Designing an antibody against a universal stress protein

How does an antibody grip a surface where acidic side chains lie among arginines and small nonpolar patches? Burying a charge means stripping away its water, a cost that new interactions must repay. This site on the universal stress protein of Nocardioides pantholopis poses that problem across helices, strands and loops.

Target sequence: MKLILIGIDGSTTASAAATRAADLASRYGARLHVVCVHRPDSEGRGRVSDAERALAVVQEERARLLAFHDDITIDALPGRPAEVLVEQAADLDADLVVVGNRRLQSPLRGLGSIAGAVTHHAECDVYVVHTT

Starting antibody variable domains: VH: QVQLTESGPGLVAPSQSLSITCTVSGFPLSKRSMHWVRQPPGKGLEWLVVIYALGSTSYNSALKSRLSISKDNSKSQVFLKMNSLQTDDTAMYYCARGWTPDYWGQGTTLTVSS VL: DIELTQSPATLSVTPGDSVSLSCRASQSVGESLHWYQQKSHESPRLLIKYTFKRNSGIPSRFSGSGSGTDFTLSINSVETEDFGMYFCQQSSQLEVTFGGGTKLEIK

Structures and outcomes here are computed rather than measured, with each replacement's effect inferred from a predicted interface.

Numbering runs sequentially along each chain. Antibody residues are marked heavy-chain or light-chain, and all others belong to the target. The parent sequence is the best design so far.

1. Problem: Heavy-chain G98 grazes E87 and D91, light-chain E31 forms a salt bridge with R62, and light-chain L94 rests against P40 and P78. After heavy-chain G98E with light-chain E31R and L94V, does the antibody bind more or less avidly? Solution: Far less avidly, the prediction says, so the parent sequence stays. No reliable pose emerges. Placing glutamate near two acids and arginine near R62 may cause repulsion.

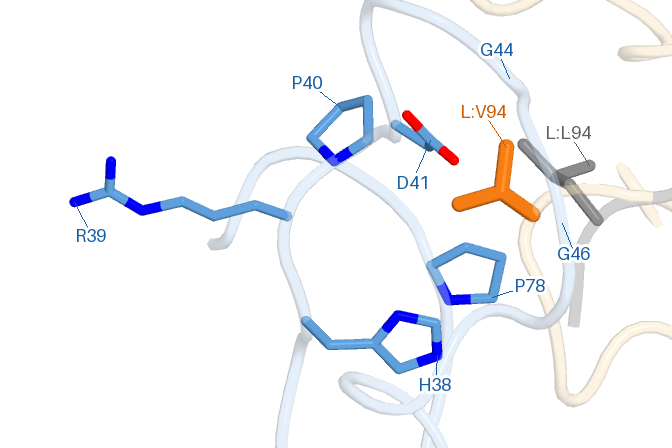
Light-chain L94V is shown near P40 and P78, with the old side chain gray, the new one orange and target residues blue. Only one of the repeated predictions is pictured each time, with dashes for its possible hydrogen bonds; some don't hold up in repeat predictions, and the text doesn't count them.

2. Problem: Light-chain E31 pairs with R62, while light-chain K53 hydrogen-bonds to the L92 backbone. Is it correct that the mutant with light-chain E31Y and K53Q outperforms the parent sequence? Solution: It does in predicted binding, and both replacements are kept. The tyrosine only brushes I74, and the glutamine R31 and L92. Elsewhere, heavy-chain R32 trades its D91 salt bridge for one with E123, and the heavy-chain A53 backbone bonds to E87. The local contacts do not explain the gain.

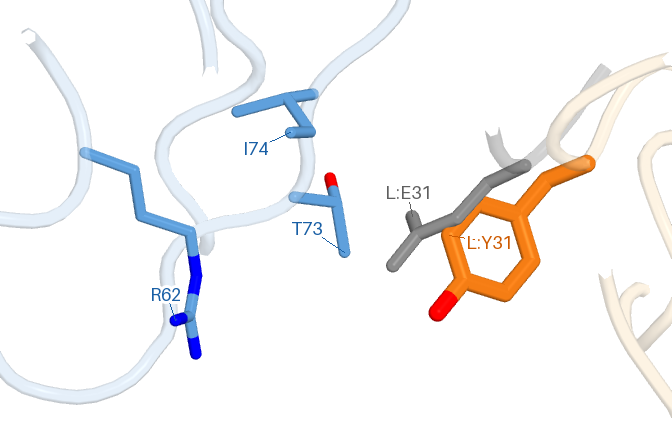
Light-chain E31Y is shown with R62, T73 and I74.

3. Problem: Heavy-chain M52 would replace a tyrosine lying against E83; heavy-chain L54 touches E83 and H121, and light-chain L94 touches P40 and P78. Do heavy-chain Y52M and L54W with light-chain L94Y give better affinity? Solution: Yes, better predicted affinity, and this mutant becomes the parent sequence. All three positions keep their partners, while the tryptophan adds A82 and a backbone hydrogen bond to E83. Its broad ring plausibly covers the helices better, though no replacement is isolated.

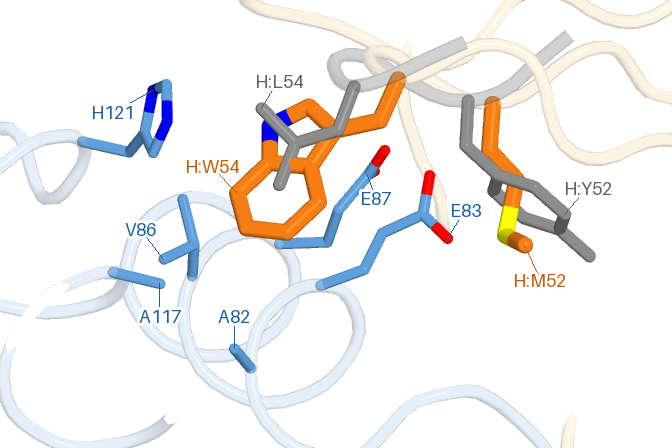
Heavy-chain L54W and Y52M are shown with A82, E83 and H121.

4. Problem: Light-chain Y50 hydrogen-bonds to Q88 and D91 and leans on L92, while light-chain S91 skims L77. True or false: light-chain Y50F and S91M would boost affinity. Solution: False; modelled affinity goes down, and neither is kept. The phenylalanine sits against D75, the methionine hardly reaches P78, and heavy-chain T100 loses a bond to D91. The missing tyrosine hydroxyl is a likely cause, although methionine may contribute.

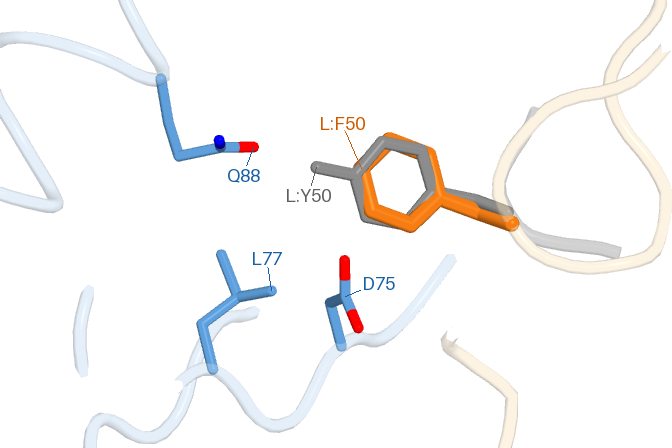
Light-chain Y50F is shown near D75, L77 and Q88, with the old antibody laid onto the new pose.

5. Problem: Heavy-chain S33 bonds to E87, heavy-chain W54 covers A82, E83 and H121, and light-chain Q53 bonds to D93 and the L92 backbone. Determine whether binding rises after heavy-chain S33K and W54Y with light-chain Q53M. Solution: No, predicted binding falls steeply, and the parent sequence stands. Lysine meets E87 without forming a salt bridge, tyrosine gives up A82 and the backbone bond to E83, and methionine touches L92 without hydrogen bonding. These losses probably add up.

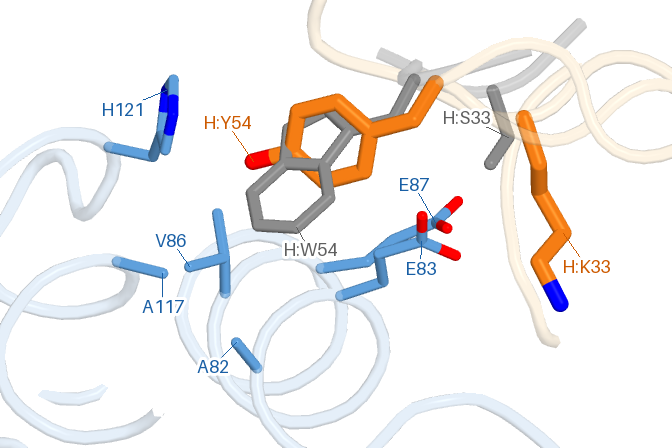
Heavy-chain W54Y and S33K are shown with A82, E83, E87 and H121.

6. Problem: Heavy-chain S56 bonds to E83, light-chain Q53 bonds to L92 and D93, and light-chain Q93 grazes P78. After heavy-chain S56H with light-chain Q53Y and Q93F, is binding more or less avid? Solution: Less avid, by prediction, so all three are dropped. Histidine bonds to R80 and E83, tyrosine bonds to R31, and phenylalanine meets A51. These additions may not repay the lost bonds to L92 and D93, especially as heavy-chain K64 now approaches the like-charged R45.

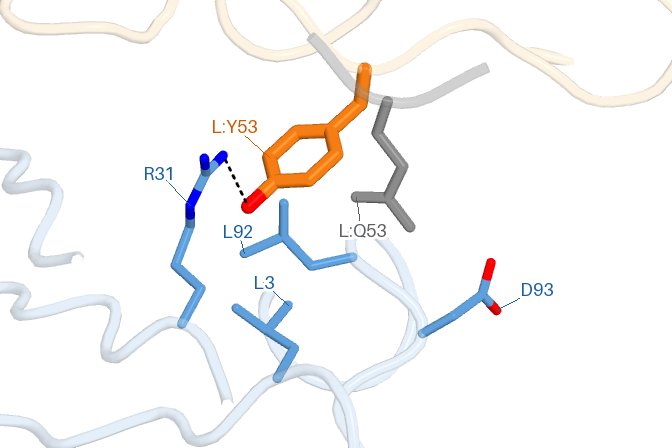
Light-chain Q53Y is shown with R31, L92 and D93.

7. Problem: Heavy-chain W99 lies against V84, E87 and D91. Is it correct that the heavy-chain W99R mutant outperforms the parent sequence? Solution: No, it underperforms in predicted binding and is set aside. Arginine forms a salt bridge with E87, but heavy-chain T100 and light-chain Y50 lose bonds to D91, and heavy-chain S56 loses its bond to E83. One charge pair apparently cannot compensate for the disturbed network.

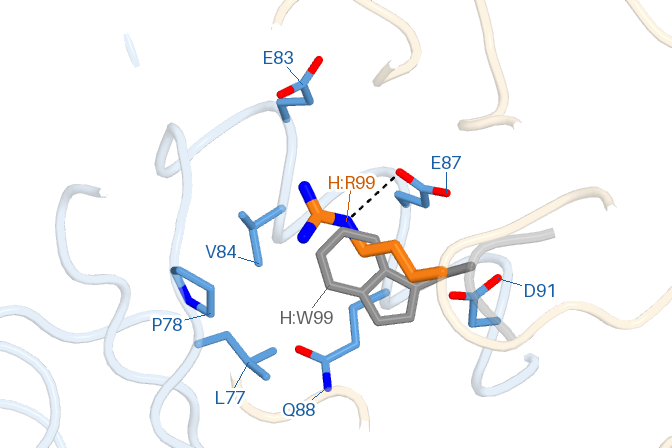
Heavy-chain W99R is shown with V84, E87 and D91.

8. Problem: Light-chain Y50 bonds to Q88 and D91, light-chain F52 rests on R31, and light-chain Q93 brushes P78. Do light-chain Y50D, F52W and Q93L give better affinity? Solution: No, much poorer computed affinity, and the parent sequence remains. Aspartate lands near D75, tryptophan meets T73, and leucine touches G46 and V48. Exchanging the tyrosine's hydrogen bonds for repulsion between acids probably contributes.

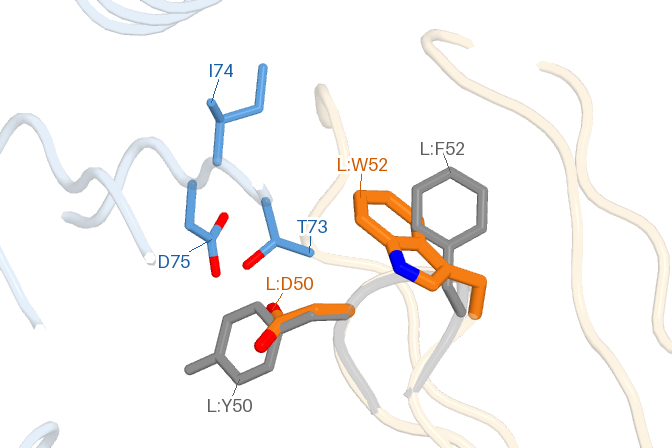
Light-chain Y50D and F52W are shown near T73, I74 and D75, with the old antibody laid onto the new pose.

9. Problem: Light-chain G30 makes only glancing contact with I74 and D75. True or false: light-chain G30A would boost affinity. Solution: True, predicted affinity goes up, and alanine is carried forward. It settles against D75. The added methyl group may fill a small gap beside the strand or stiffen the antibody loop.

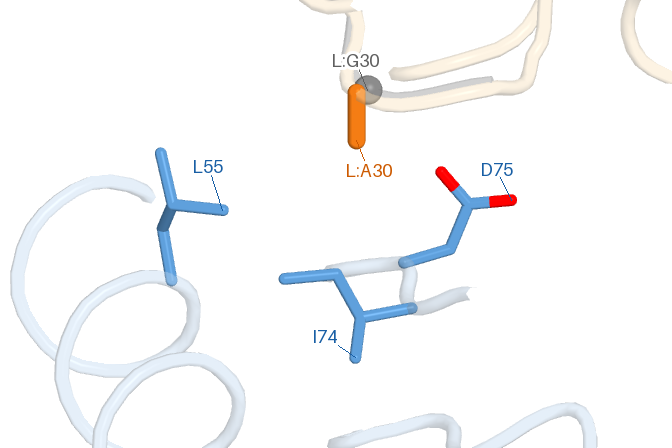
Light-chain G30A is shown with L55, I74 and D75.

10. Problem: Light-chain S32 hydrogen-bonds to D75. Determine whether binding rises after light-chain S32H. Solution: No, modelled binding falls, so serine stays. Histidine still bonds to D75 and also touches L77, but light-chain A30 loses its contact with D75, and light-chain Y31 its packing against T73 and I74. The larger ring seems to push its neighbours off the strand.

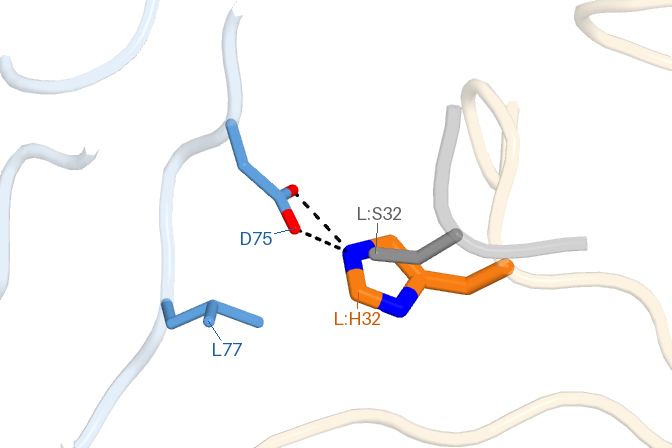
Light-chain S32H is shown with D75 and L77.

11. Problem: Heavy-chain S33 bonds to E87 through both side chain and backbone, while light-chain F52 touches R31 and T73. After heavy-chain S33Y and light-chain F52L, does the antibody bind more or less avidly? Solution: More avidly, the prediction suggests, and both enter the parent sequence. Tyrosine keeps the backbone bond and lies across E83 and E87, while leucine retains R31. Heavy-chain R32 switches its salt bridge from E123 to E87. Broader coverage of the helix may help, but the two effects cannot be separated.

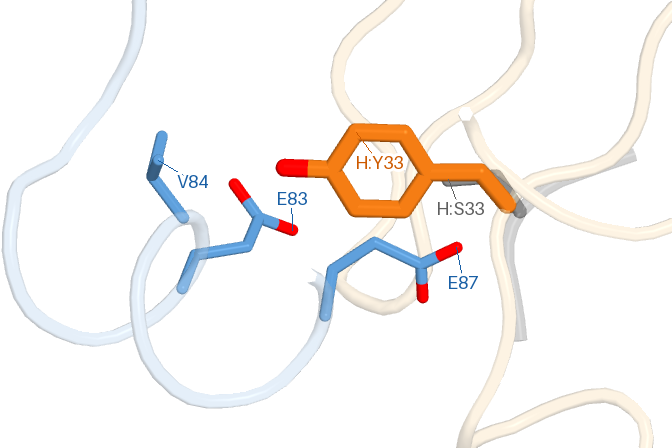
Heavy-chain S33Y is shown with E83, V84 and E87.

12. Problem: Heavy-chain W99 touches E87 and bonds through its backbone to E87 and D91; light-chain S91 skims L77. Is it correct that heavy-chain W99N with light-chain S91W outperforms the parent sequence? Solution: No, predicted binding is on par, and neither is adopted. Asparagine preserves both backbone bonds, suggesting that these matter more than the ring. The new tryptophan gains P78 as light-chain Y94 loses it, perhaps an even trade.

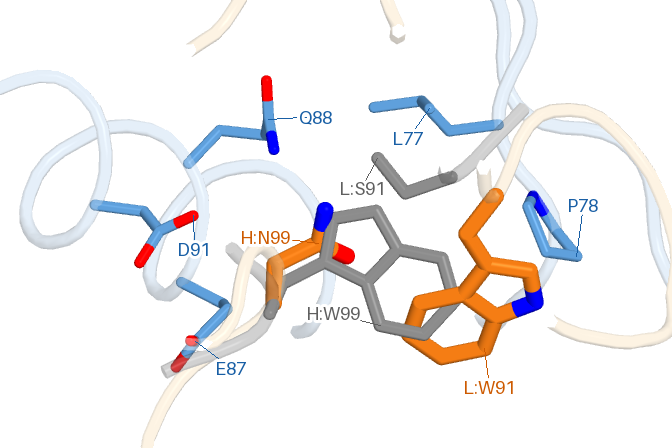
Heavy-chain W99N and light-chain S91W are shown with P78, E87 and D91.

13. Problem: Heavy-chain A53 grazes E83, the heavy-chain W99 backbone bonds to E87 and D91, and light-chain Y50 bonds to Q88 and D91. Do heavy-chain A53Y and W99G with light-chain Y50D improve affinity? Solution: No, expected affinity is far poorer, and the parent sequence holds. The pose is too uncertain to assign contacts. Glycine may loosen its loop, while aspartate again brings negative charge toward an acidic surface.

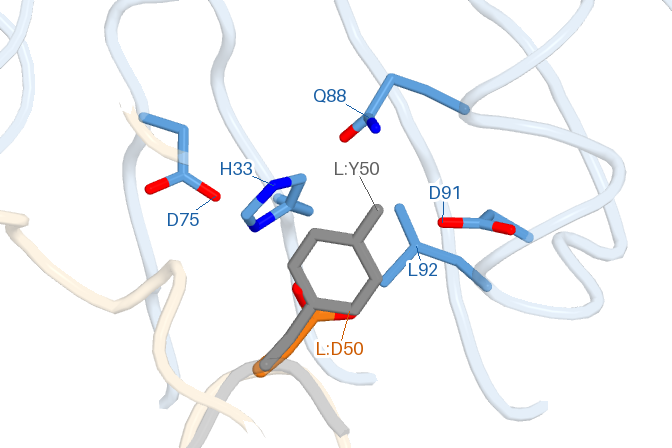
Light-chain Y50D is shown near D75, Q88 and D91, with the mutant laid onto the earlier design's pose.

14. Problem: Heavy-chain A53 scarcely reaches E83. True or false: heavy-chain A53F would boost affinity. Solution: False; predicted affinity stays about level, and alanine remains. Phenylalanine touches E83, V86 and E87 and makes a backbone bond to E83, while heavy-chain K31 loses its packing against E123. A ring apparently fits here, with gains and losses that may cancel.

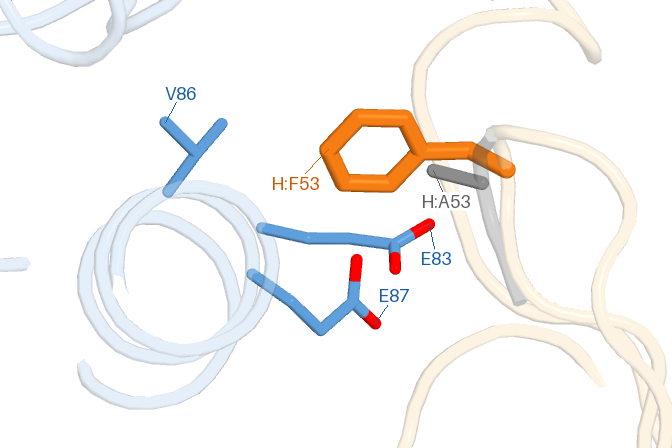
Heavy-chain A53F is shown with E83, V86 and E87.

The best design is mutant 11, which has a confidently modelled interface and is predicted to bind far better than the start. It carries heavy-chain S33Y, Y52M and L54W with light-chain G30A, E31Y, F52L, K53Q and L94Y.

Final sequence: VH: QVQLTESGPGLVAPSQSLSITCTVSGFPLSKRYMHWVRQPPGKGLEWLVVIMAWGSTSYNSALKSRLSISKDNSKSQVFLKMNSLQTDDTAMYYCARGWTPDYWGQGTTLTVSS VL: DIELTQSPATLSVTPGDSVSLSCRASQSVAYSLHWYQQKSHESPRLLIKYTLQRNSGIPSRFSGSGSGTDFTLSINSVETEDFGMYFCQQSSQYEVTFGGGTKLEIK

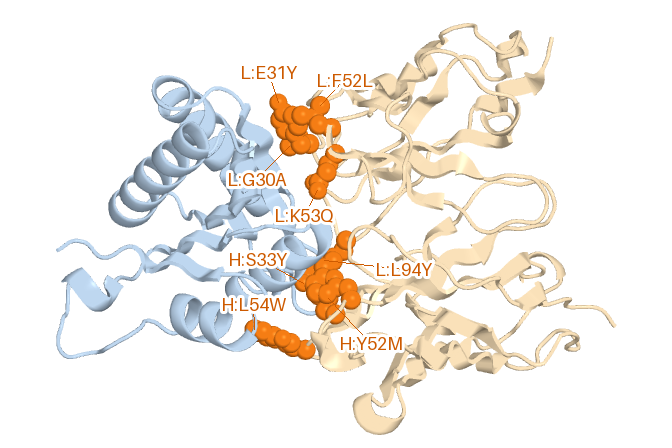
The whole final complex shows the target in pale blue, the antibody in pale orange, and side chains that differ from the start as orange spheres.

Along the acidic helix from E83 to D91, the predictions favor aromatic cover combined with hydrogen bonds. Heavy-chain Y33 and W54 supply the rings, heavy-chain R32 pairs with E87 and D91, and the light-chain Y50 hydroxyl reaches Q88 and D91. Heavy-chain positions 99 and 100 add backbone bonds. Beside the strand from T73 to D75, they favor small light-chain A30 and S32 flanking an aromatic light-chain Y31. Light-chain Y94 covers P40 and P78, and polar light-chain Q53 holds the L92 backbone. Several of these preferences rest on replacements made together.

The predictions disfavor histidine's bulk at light-chain 32, arginine at heavy-chain 99, and combinations that remove light-chain Y50 or bring like charges together. An added contact appears to be worth little when it costs neighbouring residues their own.